Student: The target is a zinc finger CGNR domain-containing protein: MTLNNTGSFPLLSGHPSLDLVNTELVRRGIRHDLLIRPEDLTAWLEALNMKESLPSLQHASSEITKEALNKVKEFRIVVRDMYERLADGREVTRSWIRLMEACIANAPLSYHFLDGRLVPVPLGSDTDAILSLVALDALRLLEAGELAYLHRCSNPECVLLYVDRSGRRKWCSMKICGNRIKVARNQAKKDHNQDM

The starting minibinder is: SEEELEEFYMEMYKKEAEELFEEFIEEGFSSSEAMKLLLEIYKKELGPDRAHELIVALFEKLLNQ

The predicted pose of the binder on its target:
Amino acid sequence: MTLNNTGSFPLLSGHPSLDLVNTELVRRGIRHDLLIRPEDLTAWLEALNMKESLPSLQHASSEITKEALNKVKEFRIVVRDMYERLADGREVTRSWIRLMEACIANAPLSYHFLDGRLVPVPLGSDTDAILSLVALDALRLLEAGELAYLHRCSNPECVLLYVDRSGRRKWCSMKICGNRIKVARNQAKKDHNQDM
Amino acid sequence: SEEELEEFYMEMYKKEAEELFEEFIEEGFSSSEAMKLLLEIYKKELGPDRAHELIVALFEKLLNQ
Repeated sequence: MTLNNTGSFPLLSGHPSLDLVNTELVRRGIRHDLLIRPEDLTAWLEALNMKESLPSLQHASSEITKEALNKVKEFRIVVRDMYERLADGREVTRSWIRLMEACIANAPLSYHFLDGRLVPVPLGSDTDAILSLVALDALRLLEAGELAYLHRCSNPECVLLYVDRSGRRKWCSMKICGNRIKVARNQAKKDHNQDM
Repeated sequence: SEEELEEFYMEMYKKEAEELFEEFIEEGFSSSEAMKLLLEIYKKELGPDRAHELIVALFEKLLNQ
């Protein structure tokens, strides 16, 4: 899977369920939601290469509705709540798994063969299809044991989550939170020189 | 049984959450804002485990509408 890198979405892992949660972040006590308008959700789907699984959205006349955006943002809350609990050492709940299964059942997966690849295509409304793909991703991460390695960013003002099996990664991204270490080092050097 | 009693109270809280959700919508909150507020209210009042179950149930209800 090749990620489209956009400046609008500073942290993309390539896992839609995790990447959805990380469209909401807090910096210096201020909440920033990266999904404000339907166009933001379209851009998010493009950045994750999910539009090939959503053929109704590939035409210029196709538009994500405000209702679809709102439903995705509701779902984000439920996924984030579970993922934060997992990062804090709790186990996945049976009710949450059943919810993921229900999301998939509302837009069951068909498969298309495109450019030498088997591409999942959920059958349903745009809203149901997006939720189905995200729920599928969440259950695949659970199946692979990846959700046991969810971590909160070490920056206490950051709400971003990441998966790291090594246990050595300290920050959600060096670009986002690692730069604080560089700035703190430079300030310490300035303070030392001023004392001279 | 303790299990039956817990299910009774959880059904009561689920109905309450649905009613409060509708009230927040009538007051002008977006659906995601209302859900976020309810999650935080129930975390404080009932603890995180019950709040988790309530928000999952609320979203499932809204999904099926």

All structures and binding changes here are computed predictions, not measurements.

Binder Glu60 rests against target Leu99, and binder Leu63 against target Cys103. Is the variant with Glu60Phe and Leu63Trp predicted to be a better binder?

Tutor: No, they are about on par, so the parent sequence stays. Phe60 keeps target Leu99 and adds Ala102. Trp63 touches target Lys71, Ala102, Cys103, Asn106 and Leu131 and hydrogen-bonds to Asp128. However, binder Leu62 loses its backbone hydrogen bond to target Lys71, which may offset the gains.

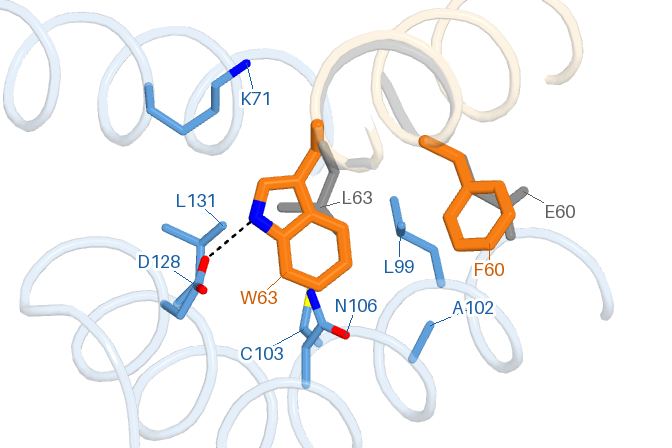
Glu60Phe and Leu63Trp, with old side chains gray, new ones orange, and target residues including Lys71, Leu99 and Asp128 blue. Dashes in these pictures mark polar contacts in a single prediction; the description keeps to bonds found in a majority of the models.

Student: Binder Glu19, in helix 1, has no steady contact with the target. Does Glu19Arg improve predicted binding?

Tutor: No, it is about the same, and the replacement is not kept. Arginine finds no lasting partner on the target either.

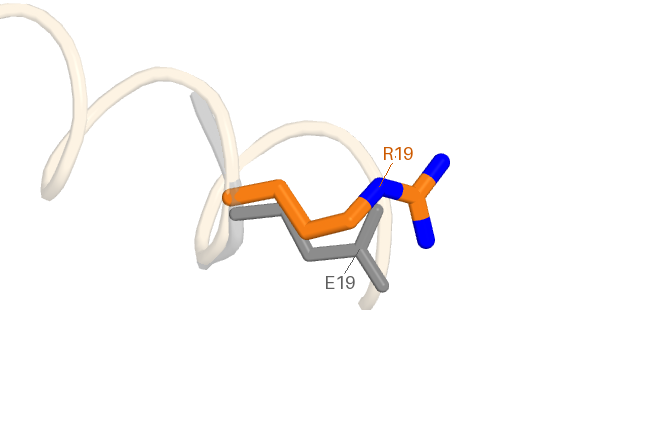
Glu19Arg, with no target residue close enough to draw.

Student: Binder Phe59 nestles among target Lys71, Glu74, Phe75, Val78, Leu99 and Leu131. Does Phe59Leu raise, lower or preserve modelled binding?

Tutor: It lowers it. The variant cannot be placed reliably on the target, so its contacts are unknown. The smaller leucine probably fills this largely hydrophobic pocket less well.

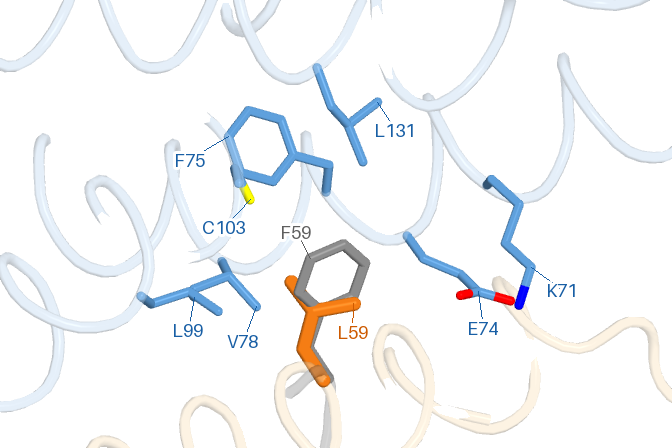
Phe59Leu, with target residues including Phe75, Val78 and Leu131.

Student: Binder Glu26 and Glu27, in helix 1, make no steady target contacts. Would Glu26Lys with Glu27Gln leave binding unaffected?

Tutor: No, predicted binding rises greatly, and this becomes the parent sequence. Neither new residue engages the target, so contacts don't explain it. Removing two negative charges and adding a positive one might improve the overall electrostatics, but neither replacement can be credited alone.

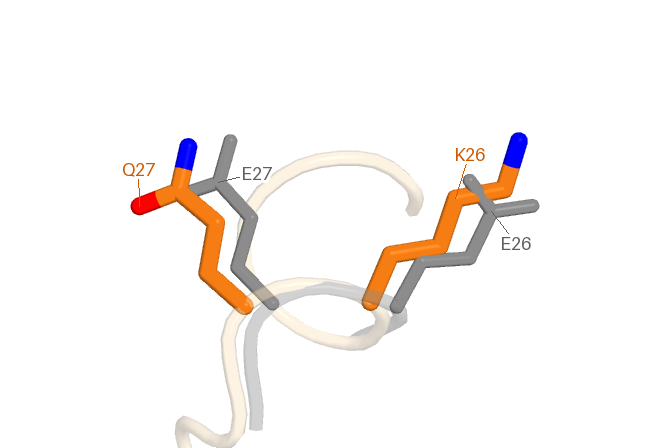
Glu26Lys and Glu27Gln, with no target residue near enough to show.

Student: Binder Ser32 lies against target Lys73 and Glu74. Binder His52 hydrogen-bonds to target Asp81 and Thr93 and also touches Met82, Arg85 and Trp96. With Ser32Asn and His52Tyr, does the binder hold on any differently?

Tutor: Yes, it is predicted to lose much of its hold. No dependable bound arrangement emerges. Both side chains grow, so crowding is plausible, though this pair cannot separate their effects.

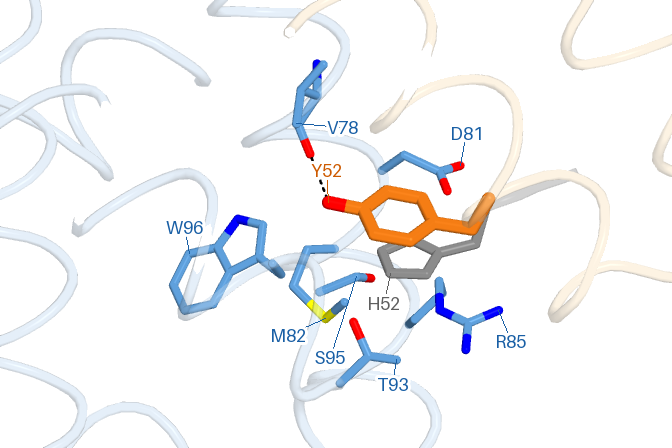
His52Tyr, with target residues including Asp81, Thr93 and Trp96.

Student: Binder Tyr9 and Met12, in helix 1, lack steady target contacts. Is the variant with Tyr9Leu and Met12Tyr a better binder than the parent sequence?

Tutor: Yes, it is predicted to be better, and both replacements carry forward. Neither gains a target contact. Together they may alter the binder's own packing, but that is a guess.

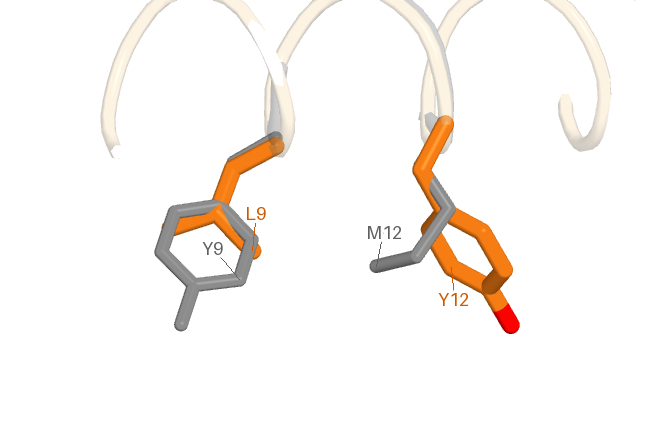
Tyr9Leu and Met12Tyr, with no target residue in drawing range.

Student: Binder Phe59 occupies its hydrophobic pocket, and binder Leu63 touches target Cys103. Do Phe59Asp and Leu63Lys make a better binder?

Tutor: No, the prediction is a far worse one, with no trustworthy placement on the target. Charged groups are costly to strip of water, so they probably suit this nonpolar surface poorly.

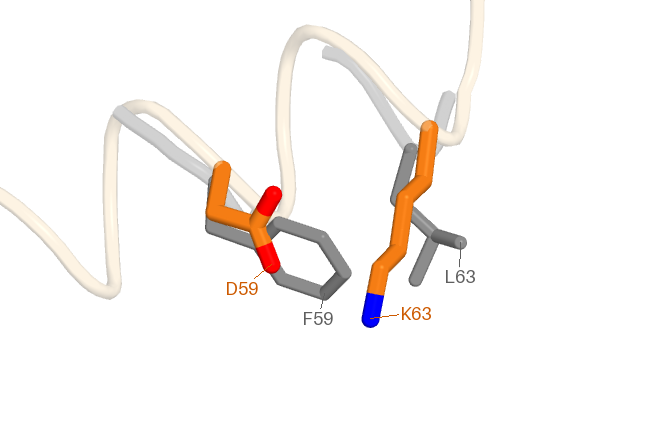
Phe59Asp and Leu63Lys, with the old binder laid onto the new pose and no target residue close enough to draw.

Student: In helix 2, binder Leu39 touches target Asp81, and binder Lys43 forms a salt bridge with it. Do Leu39Phe and Lys43Tyr raise, lower or preserve binding?

Tutor: They roughly preserve computed binding, so the parent sequence stays. Phe39 keeps target Asp81 and adds Ile77, while Tyr43 has no steady partner. Binder Met35 and Ile55 gain target Ile77 and Val78 respectively, but binder Ser31 and Ser32 stop packing against target Glu74. The new packing may balance these losses and the missing salt bridge.

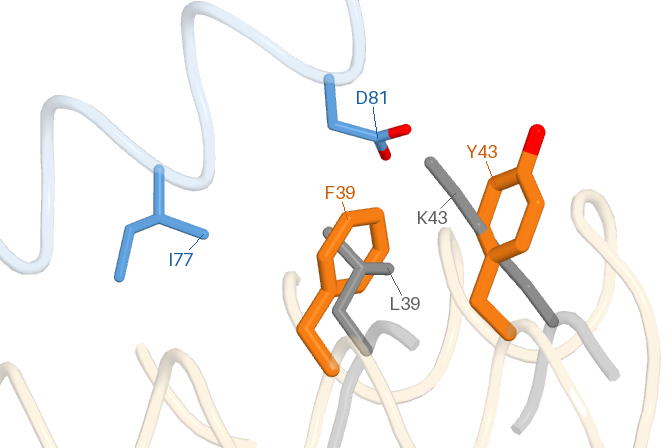
Leu39Phe and Lys43Tyr, with target Ile77 and Asp81.

Student: Binder Phe29 sits in a loop, without lasting target contact. Is it true that Phe29Tyr leaves binding unaffected?

Tutor: No, binding is expected to rise, and Tyr29 joins the parent sequence. It makes no steady target contact either. Its added hydroxyl might favor a useful loop shape, but the contacts offer no explanation.

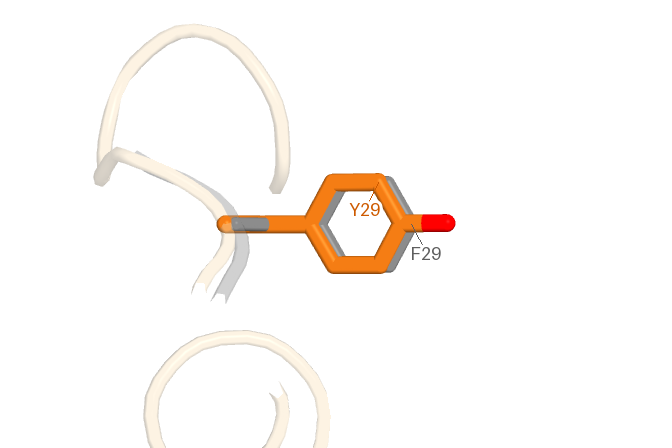
Phe29Tyr, with no target residue near enough to show.

Student: Binder His52 hydrogen-bonds to target Asp81 and Thr93. If we swap in His52Tyr alone, does the hold change?

Tutor: Yes, the modelled hold weakens greatly. Tyr52 touches target Asp81, Met82 and Trp96 and hydrogen-bonds to the backbone of Val78, but both original hydrogen bonds vanish. Binder Val56 also loses target Trp96. Histidine's compact ring, with two nitrogens, seems to fit these polar partners in a way tyrosine cannot.

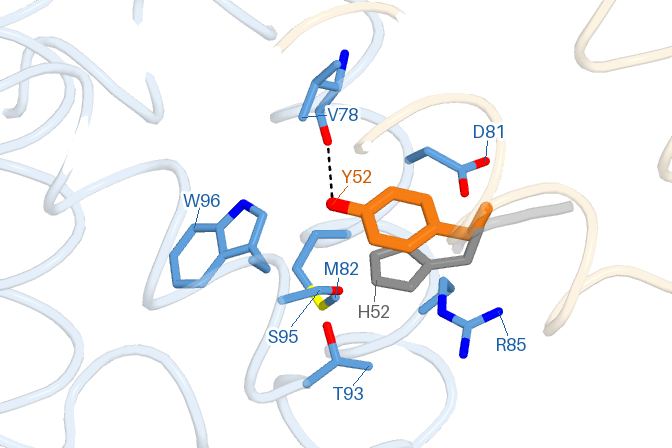
His52Tyr, with target residues including Val78, Asp81 and Thr93.

Student: Binder Ser32 meets target Lys73 and Glu74, and binder Phe59 reaches target Leu131 in the pocket. Is the variant with Ser32Thr and Phe59Tyr a better binder?

Tutor: No, it is predicted to be far poorer. Thr32 only grazes the target. Tyr59 hydrogen-bonds to the backbone of target Lys71 but loses Leu131. A hydroxyl may be unwelcome in the pocket, or threonine's branch may disturb helix 2's approach; either could be responsible.

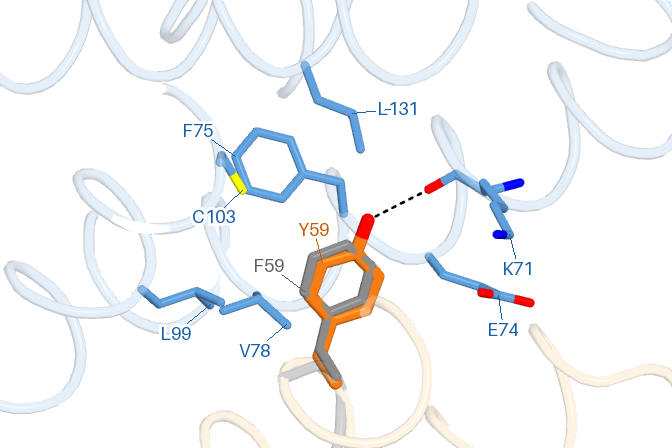
Phe59Tyr, with target residues including Lys71, Phe75 and Leu131.

Student: Take binder Ser32 alone, beside target Lys73 and Glu74. Does Ser32Lys make a better binder?

Tutor: No, a far worse one in the predictions. Lys32 forms salt bridges with target Glu24 and Asp33, but loses Glu74 and sits near the positive Lys73 and Arg76. Repulsion and added bulk probably outweigh the bridges.

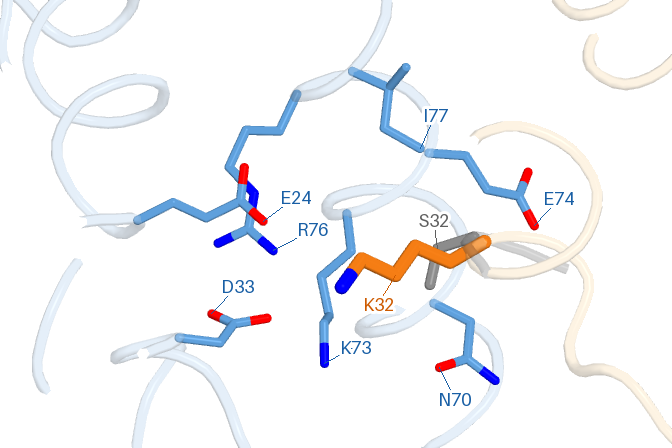
Ser32Lys, with target residues including Glu24, Asp33, Lys73 and Arg76.

Student: Binder Leu37, in helix 2, has no steady target partner. Does Leu37Arg raise, lower or preserve binding?

Tutor: It roughly preserves predicted binding and is not kept. Arg37 also lacks a partner, although binder Lys36 gains contact with target Ile77. The position probably tolerates the change because it lies outside the interface.

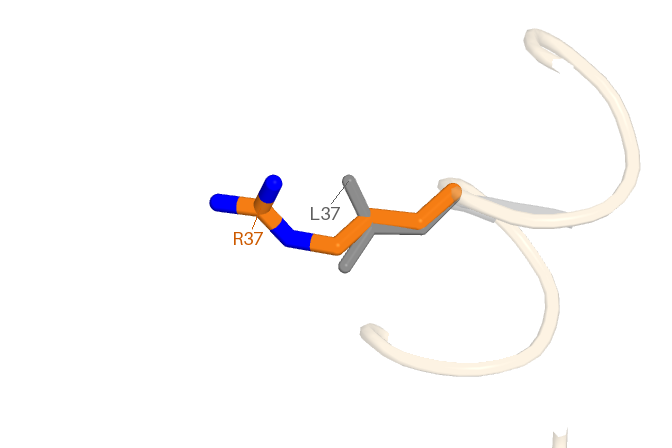
Leu37Arg, with no target residue in drawing range.

Student: Binder His52 bonds to target Asp81 and Thr93, while binder Phe59 fills the pocket by target Phe75. Would His52Tyr with Phe59Leu leave binding unaffected?

Tutor: No, computed binding drops sharply, and the binder's placement is uncertain. Each replacement is unfavorable alone, and together they probably weaken two anchors on helix 3.

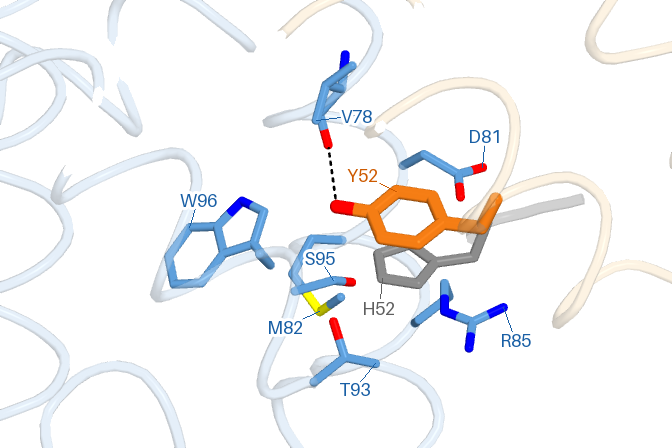
His52Tyr, with target residues including Asp81, Met82 and Trp96.

Student: Binder His52 has those same partners, and binder Leu63 touches target Cys103. With His52Gln and Leu63Asp, does the binder hold on differently?

Tutor: Yes, its predicted hold is far weaker. Gln52 keeps the hydrogen bond to target Thr93 but loses Asp81 and Trp96. Asp63 hydrogen-bonds to target Asn106, but loses Cys103 and lies near the negative Asp128. Incomplete mimicry of histidine and charge repulsion may both contribute.

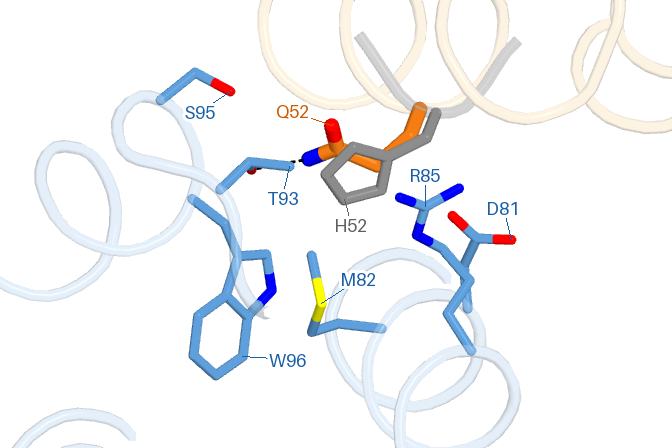
His52Gln, with target residues including Asp81, Arg85 and Thr93.

Student: Binder Met35 lies against target Glu74. Is the Met35Arg variant a better binder than the parent sequence?

Tutor: No, it is expected to be poorer. Arg35 adds a salt bridge to target Glu74, and binder Leu63 gains target Ala102 and Asn106. Yet binder Ser31 and Ser32 lose their packing against that glutamate, so arginine may disturb a close fit.

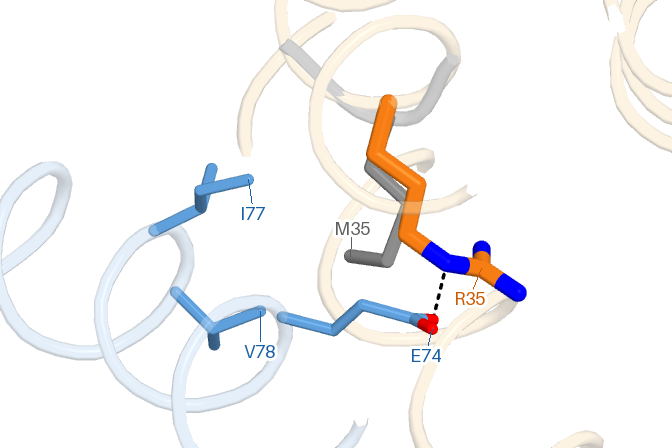
Met35Arg, with target Glu74, Ile77 and Val78.

Student: Binder Val56 touches target Ser95, Trp96 and Leu99, a helical turn from binder Phe59 in its pocket. Do Val56Leu and Phe59His improve the binder?

Tutor: No, modelled binding is far worse. Leu56 trades target Leu99 for Val78, and His59 retains only target Glu74, Phe75 and Val78. The smaller, more polar ring probably fills the pocket poorly, though the leucine may share the blame.

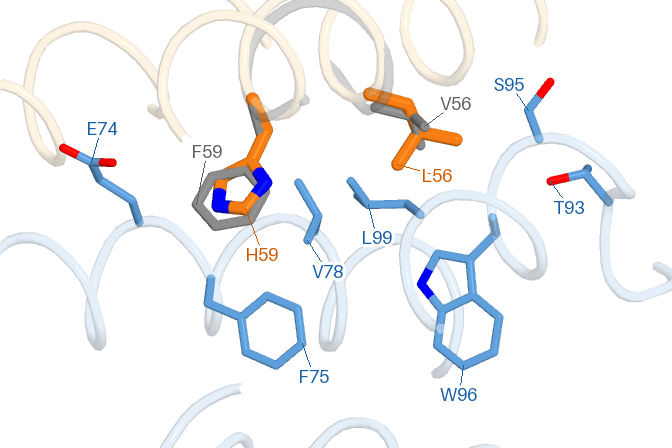
Val56Leu and Phe59His, with target residues including Val78, Trp96 and Leu99.

Student: Binder Glu19 still has no steady target contact. In the present parent sequence, does Glu19Arg raise, lower or preserve binding?

Tutor: It raises predicted binding and is kept. Arg19 again makes no lasting target contact, so the interface gives no reason. Since the same replacement is neutral in the starting sequence, its effect may depend on the other replacements now present.

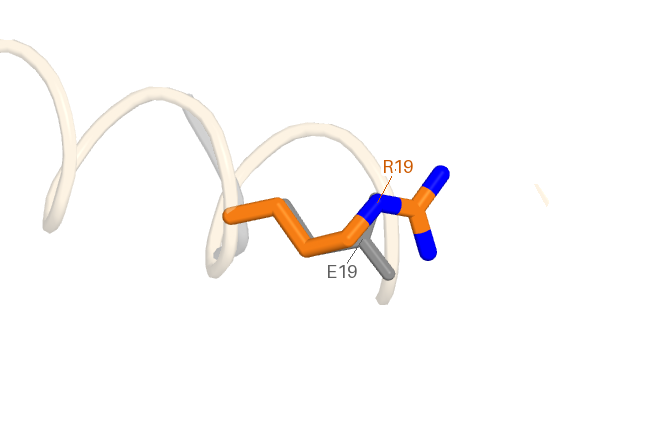
Glu19Arg, with no target residue close enough to draw.

Student: Which variant is best overall?

Tutor: The one carrying Tyr9Leu, Met12Tyr, Glu19Arg, Glu26Lys, Glu27Gln and Phe29Tyr. It is predicted to bind far better than the start, with a confidently modelled interface. Its sequence is: SEEELEEFLMEYYKKEAERLFEEFIKQGYSSSEAMKLLLEIYKKELGPDRAHELIVALFEKLLNQ

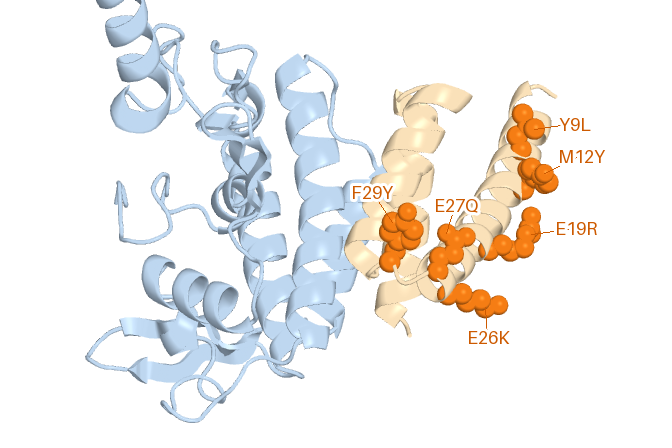
The whole final complex, with the target pale blue, the binder pale orange and side chains that differ from the start as orange spheres.

Student: What does this target want from a binder?

Tutor: The predictions favor two anchors on binder helix 3. One is phenylalanine at 59, filling the pocket of target Phe75, Val78, Leu99 and Leu131. The other is histidine at 52, hydrogen-bonding to target Asp81 and Thr93. Binder Val56 and Leu63 add nonpolar packing, and binder Asp49 pairs with target Arg85 and Arg90.

On helix 2, they favor a small serine at 32 and methionine at 35, both against target Glu74. Binder Lys36 and Lys43 form salt bridges with target Glu24 and Asp81, though the latter bridge seems dispensable alongside Leu39Phe.

They argue against replacing either anchor or putting long, positive side chains at 32 or 35, even for a new salt bridge. Extra aromatic bulk elsewhere in the interface brings no clear benefit. All the predicted gains come from keeping the contact residues and changing helix 1 and the following loop, in part toward a less negative binder.